Nanobody substitutions at the surface of a cell division ATP-binding protein

The surface covered by the nanobody spanned helices, strands and loops of the cell division transport system ATP-binding protein from Candidatus Peregrinibacteria, together with part of its C-terminal tail. All structures and changes in binding described here were computed, and none was measured experimentally.

Target sequence: MIVLREVTKTFGKKTVLDAVSLTINPGEFVCIVGPSGAGKSTLLKLLIGAERVTTGGIEVDGADLRGVPPPVLQLYRRRVGFIFQDERLIPHRTVAENAAFPLEASGWSDAAIRERTGDVLQLLGLSALANTLPAALSGGERARTAIARAIIHEPMILLADEPTGDLDPEQSLQILRIFQQLHQAGTTVVLATHDSHLVDSLQTRVVQLKDGKVVQDATGGYPSAPPPAAKHEILTKTPEESPPGSEPPEKRTIKITAIHS

Starting nanobody sequence: EVQLVESGGGLVQPGGSLRLSCAASGFTFIIYEMYWVRQAPGKGLEWVSEISPGGYAIKYPDSVKGRFTISRDNAKNTLYLQMNSLRPEDTAVYYCAKEPLLPGADLLAYRGQGTLVTVSS

Predicted complex (target, then binder):
């Protein structure tokens, strides 16, 4: 659960967010709408911890992000997928290499990385393009590659900043269906867009920003509990026993720290 | 509230097998990394196994590698540990644990009451 409490963000003398209070529950699909400059991108950057609040606070499962040391904040970012409007693909790497990039420092075995990458590329209709460089991709194929990279590490939360801003309506609808599938599988989705017509078709929670303020929040809470049995096809592999050749996870699980209290 | 209920422990001879289960409720199981940890009598807590949310990444320490197999059934919100070729040194209380949302949190805060495994002649 993510809670913003009277969040204000300023850059110099300019106030970009002004006393924003908002709660995002696990498993929600939330659309943040508003004109360009309304504070949407800044709000997403605060949620991932790429910016710090000026005043107020953000809690993630009861822990205030302001009190989190920078090394712990880096690990938190690994639980979050972020999609930029400009995709930011590495131009000398293939589709598969771009998608798999977040796993290079993860401690996953090479076999696990290959299997996960194959599954994610298949989900996104990119399997035939796996060895293709970004310069040879359409805009929709670049957008799907950016989504693949954002979800490859199995994030709890997906933040998308204008993910359809440069796409035609057909490609935009295909991208939105991908977000709906990820949400149905249990991922919390926060989508920022200025295109209110696309949002109207989704029947999701809509939070409207204007001049850095929340001016409307059409629905509080998740419209229904997630189905108990149907959420694993994007987030899980087949239920084969994995071989015991995985690396020890000393970096994350052996360090039982005293900060839990 | 988060609940984890371990079962399947018992008395077994050296070289024997057991399958432990952990029923999870009160959280969205499929998005969390899950762990098995154990505590031998008079010893500290030892990490035993780890499995990623989708089951793609699985890790073991050298002490159990090749003998133990972690798995999860995300449709049933259940974690498993298949323990084969059991040794007297595997005698411990076994706990399942949920990944903390913020790294560095105490895994003991999100574990069950445990199930006792005794490996003895």
């Amino acid at each position: 659960m993510i809670v913003l409490r009277e969040v204000t963000k300023t850059f110099g003398k300019k106030t970009v967010l002004d006393a924003v209070s908002l709660t995002i529950n696990p498993g929600e699909f939330v659309c943040i709408v508003g004109p360009s400059g309304a504070g949407k991108s800044t709000l997403l950057k605060l949620l991932i911890g790429a910016e710090r609040v000026t005043t107020g606070g953000i809690e993630v499962d009861g822990a205030d992000l302001r009190g989190v040391p920078p090394p712990v904040l880096q690990l938190y970012r690994r639980r979050v997928g972020f999609i930029f409007q400009d995709e930011r693909l590495i131009p000398h790497r293939t589709v598969a290499e771009n998608a798999a990039f977040p796993l290079e420092a993860s401690g996953w075995s090479d076999a696990a990385i290959r299997e996960r990458t194959g599954d994610v590329l298949q989900l996104l209709g990119l399997s035939a393009l796996a060895n293709t460089l970004p310069a040879a991709l359409s805009g929709g194929e670049r957008a799907r590659t950016a989504i693949a990279r954002a979800i490859i590490h199995e994030p709890m939360i997906l933040l998308a900043d204008e993910p359809t801003g440069d796409l035609d309506p057909e490609q935009s609808l295909q991208i939105l269906r991908i977000f709906q599938q990820l949400h149905q599988a249990g991922t919390t989705v926060v989508l920022a867009t200025h295109d209110s017509h696309l949002v109207d078709s989704l029947q999701t929670r809509v939070v409207q920003l204007k001049d850095g303020k929340v001016v409307q929040d059409a629905t509080g809470g998740y419209p229904s509990a997630p189905p108990p049995a149907a959420k694993h096809e994007i987030l899980t592999k087949t239920p084969e026993e994995s071989p015991p050749g995985s690396e020890p996870p000393e970096k994350r699980t052996i360090k039982i720290t005293a900060i839990h209290s | 509230e988060v609940q984890l209920v371990e079962s399947g422990g018992g008395l077994v001879q050296p070289g024997g097998s057991l399958r432990l289960s952990c029923a999870a409720s009160g959280f969205t199981f499929i998005i969390y990394e899950m762990y098995w940890v154990r505590q031998a009598p008079g010893k500290g807590l030892e990490w035993v196994s780890e499995i990623s949310p989708g089951g793609y990444a699985i890790k073991y320490p050298d002490s159990v590698k090749g003998r133990f197999t972690i798995s999860r059934d995300n449709a049933k919100n259940t974690l498993y540990l298949q323990m084969n070729s059991l040794r007297p040194e595997d005698t411990a209380v076994y706990y399942c644990a949920k990944e903390p949302l913020l790294p560095g949190a105490d895994l003991l805060a999100y574990r069950g009451q445990g199930t006792l495994v005794t490996v003895s002649s």

Residues were numbered sequentially along each chain, without an antibody numbering scheme. Each mutant was compared with the parent sequence, meaning the best design at that point.

1. The binder with Ile30→Asn in CDR1 was predicted to bind more strongly than the starting sequence. The starting design could not be placed reliably on the target, whereas Asn30 formed a hydrogen bond to the backbone of target Ala185. The gain may have owed as much to removing a branched hydrophobic side chain as to this bond. The substitution was carried forward.

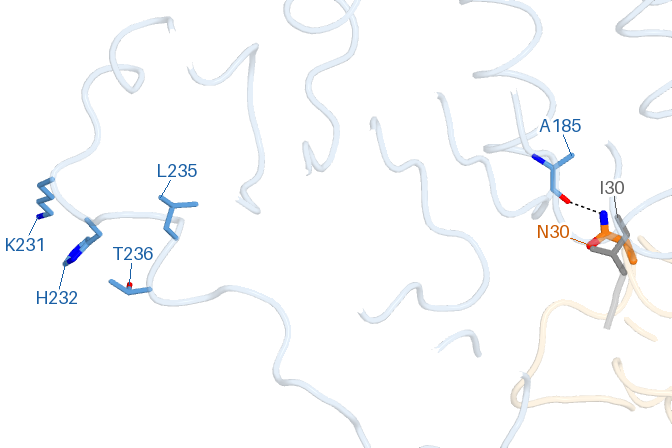
Ile30→Asn near target Ala185, Lys231 and His232, with the old side chain in gray, the new one in orange and target residues in blue. Only one of the repeated predictions is pictured each time, with dashes for its possible hydrogen bonds; some don't hold up in repeat predictions, and the text doesn't count them.

2. For Tyr56→Met in CDR2, predicted binding was greatly weakened. Tyr56 had rested against target Trp108 and the helical residues Glu115, Arg116 and Asp119, hydrogen bonding to the last. Methionine has neither the flat ring nor the hydroxyl, which may explain why the mutant had no dependable binding position. The parent sequence was retained.

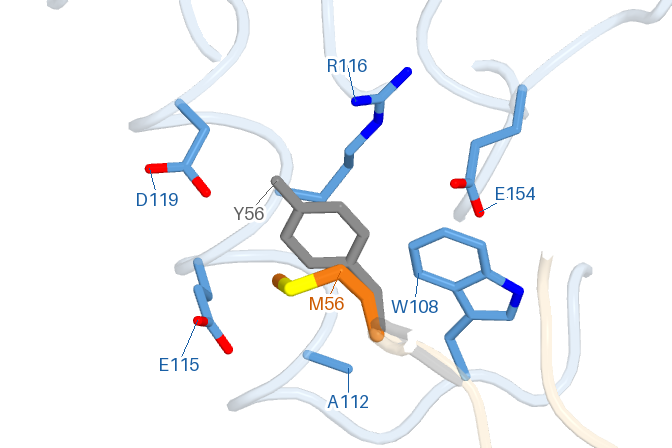
Tyr56→Met, laid onto the earlier design's pose, with target Trp108, Glu115, Arg116 and Asp119.

3. Gly104→Arg in CDR3 was predicted to stabilize the complex. Glycine had made no consistent contact, while arginine donated a hydrogen bond to the backbone of target Asp61, probably helped by its long reach. As the binder shifted, its Leu101 met target Ile157 and exchanged packing against Asp61 for a backbone hydrogen bond. The backbone of binder Ile31 lost its bond to target Arg79. This mutant became the parent sequence.

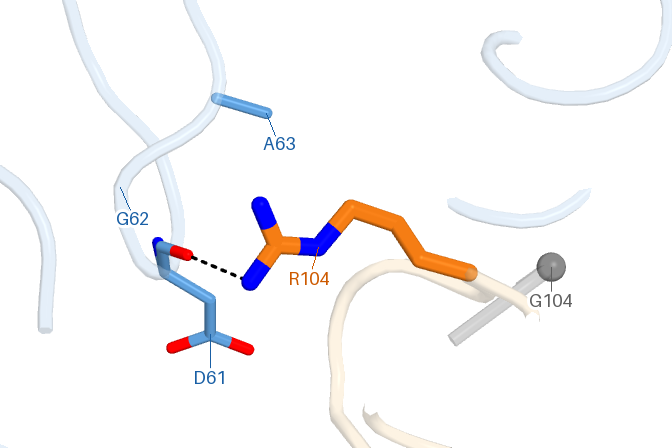
Gly104→Arg with target Asp61, Gly62 and Ala63, the old binder laid onto the new pose.

4. With Ser52→Thr in CDR2 and Pro100→Val in CDR3, predicted affinity improved. Ser52 had hydrogen bonded to target Glu154, whereas threonine, with its extra methyl group, lay against target Trp108. Pro100 had grazed target Asp61 and Arg79, and valine made no lasting contact. In the shifted complex, binder Ile31 regained its backbone bond to Arg79 and binder Leu101 lost its bond to Asp61. Both substitutions were kept, although neither could be credited alone.

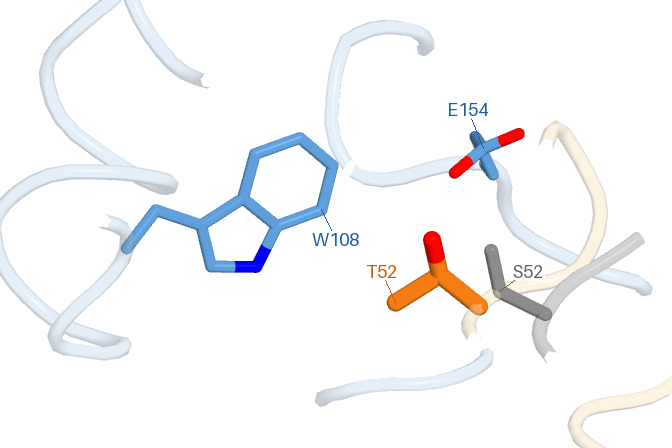
Ser52→Thr with target Trp108 and Glu154.

5. The binder with Tyr110→Trp in CDR3 was predicted to bind comparably to the parent sequence. Either ring only brushed target Arg252, suggesting a peripheral position. Binder Ile31 and Ala109 gained contacts with target Met156 and Ile256, respectively, without evident benefit, and tyrosine was retained.

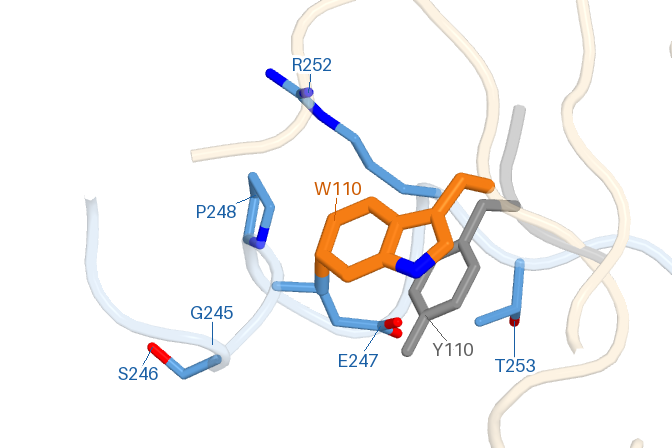
Tyr110→Trp with target Pro248, Arg252 and Thr253.

6. For Ala109→Val in CDR3, computed binding was essentially unchanged. Both small hydrophobic side chains sat against target Ile254. Binder Ile31 gained contact with target Met156 while binder Leu108 lost contact with target Ile256, perhaps an even exchange. Valine was not adopted.

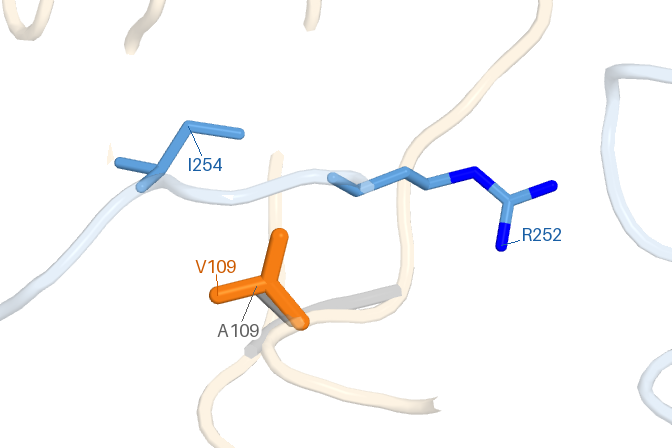
Ala109→Val with target Arg252 and Ile254, the old binder laid onto the new pose.

7. Thr28→Ser and Asn30→Gly in CDR1 together left the modelled complex about as stable as before. Binder residue 28 still skimmed target Ala185 and Gly186, but Gly30 lost the hydrogen bond to Ala185. That bond thus appeared dispensable here, and the earlier gain may have reflected the removal of isoleucine. Neither substitution was kept.

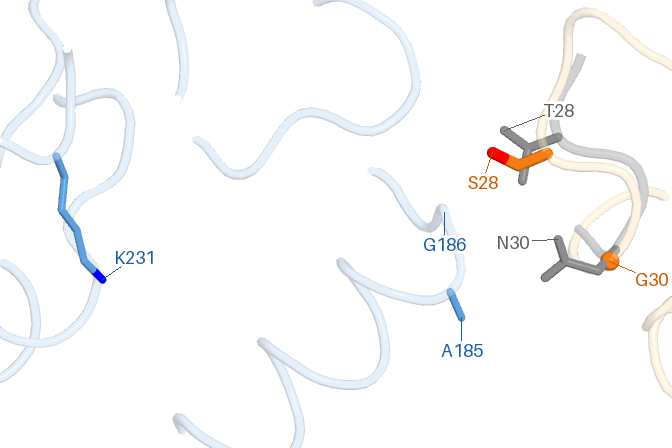
Thr28→Ser and Asn30→Gly with target Ala185, Gly186 and Lys231.

8. With Tyr56→Gln, predicted affinity fell sharply. Glutamine touched target Trp108 and Lys251 but gave up the helix contacts, including the hydrogen bond to Asp119. Neighbouring CDR2 contacts also failed, as Thr52 left target Trp108, and Pro53 and Gly54 left target Glu154. Since flexible polar and nonpolar replacements both fared badly, the tyrosine ring and hydroxyl probably helped seat this loop. The parent sequence stood.

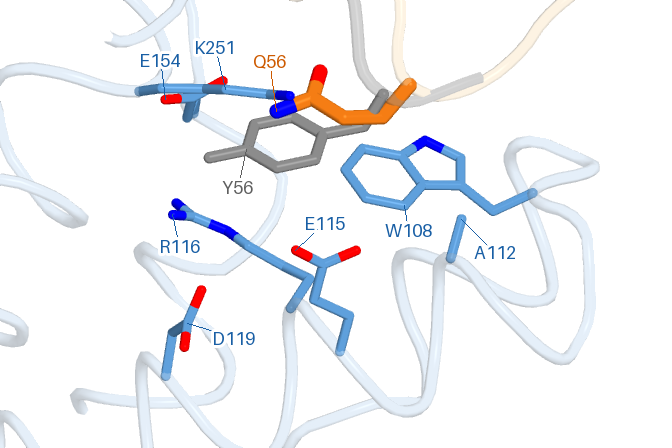
Tyr56→Gln with target Trp108, Asp119, Glu154 and Lys251.

9. The binder with Tyr32→Phe in CDR1 and Ala109→Lys in CDR3 was predicted to roughly match the parent sequence. Phenylalanine preserved the contact with target Met156, which apparently needed no hydroxyl. Lysine lost alanine's contact with target Ile254, and binder Leu108 parted from target Lys255 and Ile256, while binder Leu101 met target Asp61. The contacts did not explain why these losses cost so little. The pair was set aside.

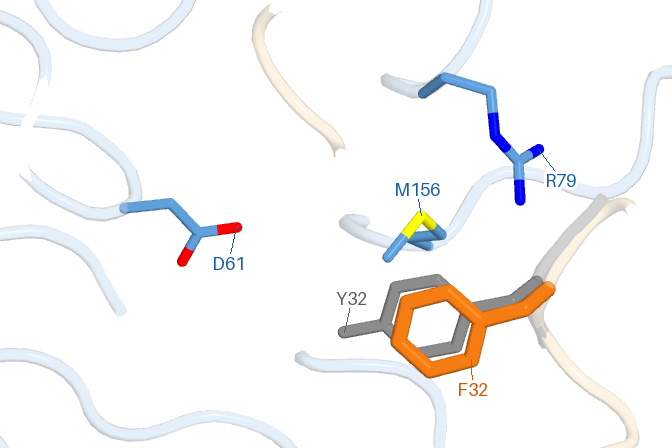
Tyr32→Phe with target Asp61, Arg79 and Met156.

10. For Pro53→Asn in CDR2, predicted binding stayed about the same. Asparagine lay against target Glu154, as proline had, and added hydrogen bonds to its backbone and to target Arg79. Binder Leu101 also reached target Asp61. The new bonds may only have repaid the cost of shedding water and losing proline's rigidity. Proline was retained.

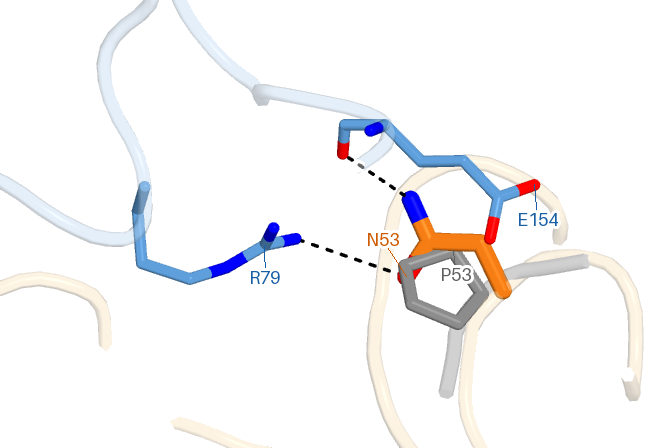
Pro53→Asn with target Arg79 and Glu154.

11. Lys59→Arg in CDR2 made little difference to the computed stability of the complex. Lysine had lightly touched target Ser106, whereas arginine leaned on Pro249 in the target's tail. The charge was conserved, and contact with a probably flexible segment may have been worth little. The substitution was not kept.

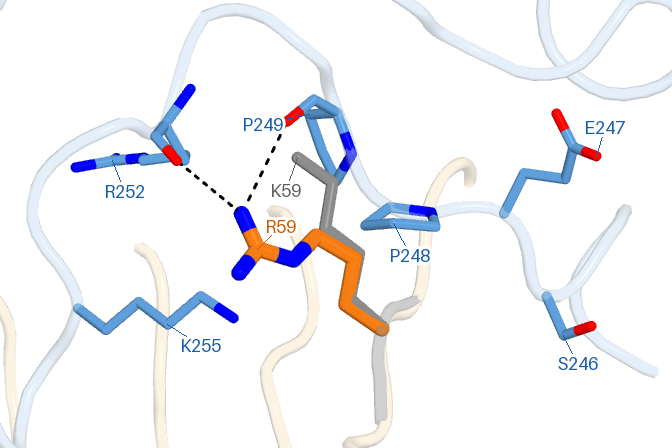
Lys59→Arg with target Glu247, Pro248 and Pro249, the old binder laid onto the new pose.

12. With Glu50→Leu in CDR2, predicted affinity was maintained. Glutamate had no persistent partner and leucine only grazed target His260, so neither charge nor hydrophobicity seemed important here. The parent sequence remained in place.

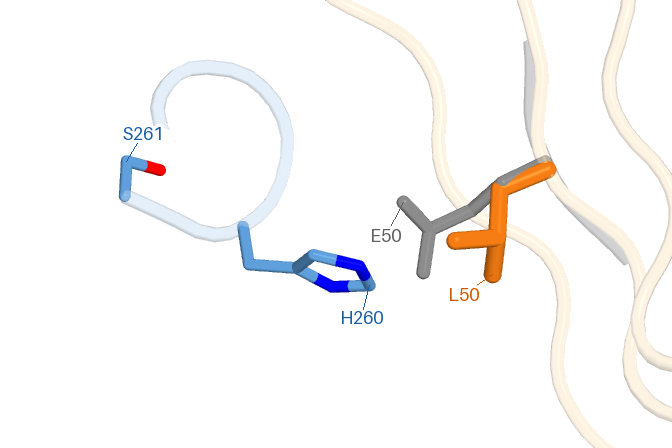
Glu50→Leu with target His260 and Ser261.

13. The binder with Tyr35→His in CDR1 was expected to bind about as well as the parent sequence. Neither side chain engaged the target consistently, which probably accounted for the tolerance, although binder Leu102 lost contact with target Leu65. Histidine was not carried forward.

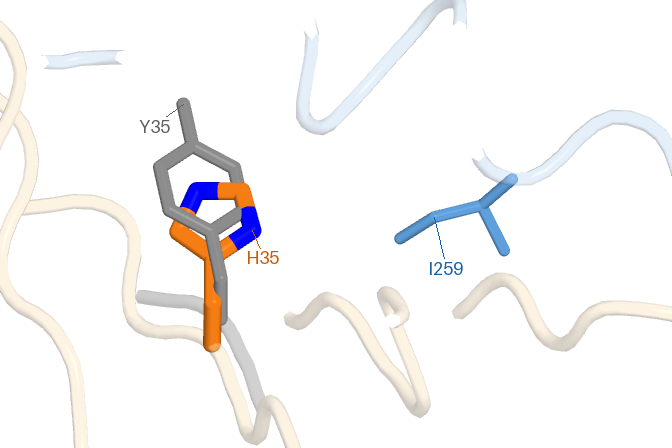
Tyr35→His with target Ile259.

14. For Thr52→Met, predicted binding was weakened. Methionine kept threonine's contact with target Trp108 and extended to His153 and Glu154. However, the binder moved, separating its Tyr56 from packing against target Asp119 and its Ala57 from Trp108. New contacts of binder Ile58 with Trp108 and binder Leu101 with target Asp61 did not compensate. The longer side chain probably displaced the loop, and threonine was retained.

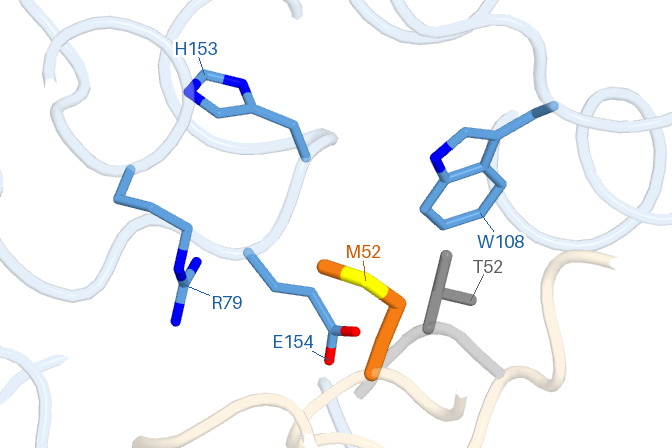
Thr52→Met with target Trp108, His153 and Glu154.

15. Thr52→Asn with Pro53→Gly was predicted to destabilize the complex severely. Asn52 scarcely reached target Trp108, and Gly53 lost proline's contact with target Glu154. Binder Tyr56 left target Glu115 and Asp119 and hydrogen bonded to Glu154 instead, while binder Ile31 and Leu45 gained contacts with target Met156 and Ile256, respectively. A more polar, more flexible loop may have misplaced the tyrosine, but the effects of the two substitutions could not be separated. Both were rejected.

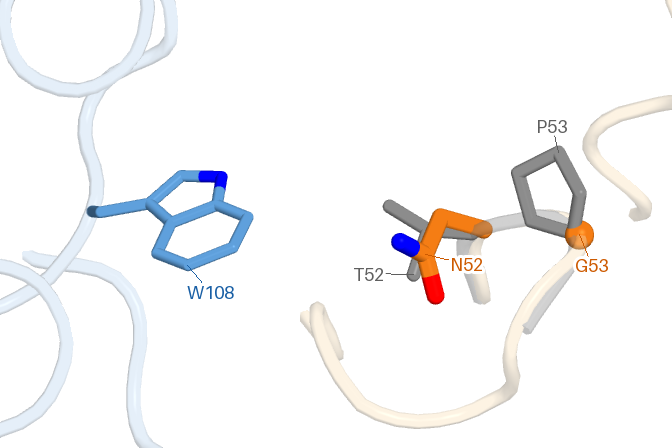
Thr52→Asn and Pro53→Gly with target Trp108, the old binder laid onto the new pose.

The best design was mutant 4, which carried Ile30→Asn, Ser52→Thr, Pro100→Val and Gly104→Arg. It was predicted to bind far better than the starting sequence, with moderate confidence in the modelled interface.

Final nanobody sequence: EVQLVESGGGLVQPGGSLRLSCAASGFTFNIYEMYWVRQAPGKGLEWVSEITPGGYAIKYPDSVKGRFTISRDNAKNTLYLQMNSLRPEDTAVYYCAKEVLLPRADLLAYRGQGTLVTVSS

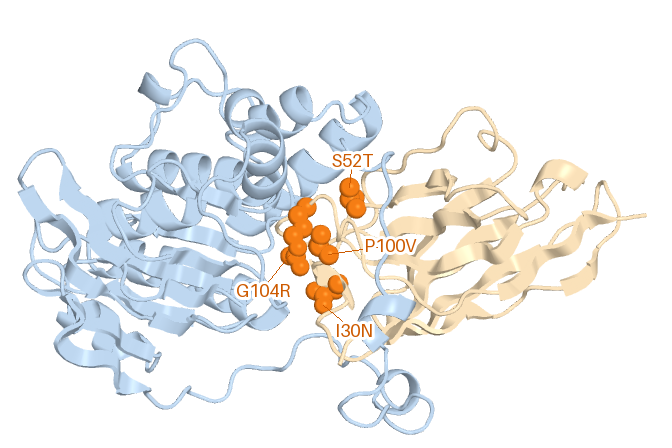
The final complex, with the target in pale blue, the binder in pale orange and side chains that differ from the start as orange spheres.

The predictions most clearly favored tyrosine at binder position 56, lying against target Trp108 and the adjacent helix and hydrogen bonding to Asp119. Nearby, they favored a compact threonine at 52, adopted together with Val100, and accepted proline or asparagine at 53. Elsewhere on the binder, they preferred arginine to glycine at 104, which finally rested on target Ala63, and asparagine to isoleucine at 30.

The rest of the modelled interface relied largely on CDR3 residues that were never varied. Binder Leu101 and Leu102 covered a mostly hydrophobic patch around target Val60, Leu65 and Tyr76, binder Glu99 formed a salt bridge with target Arg79, and binder Leu108 paired its backbone with that of target Ile254. Added peripheral contacts brought little predicted benefit. The predictions argued against methionine or glutamine at binder position 56, a long side chain at 52, and asparagine at 52 combined with glycine at 53.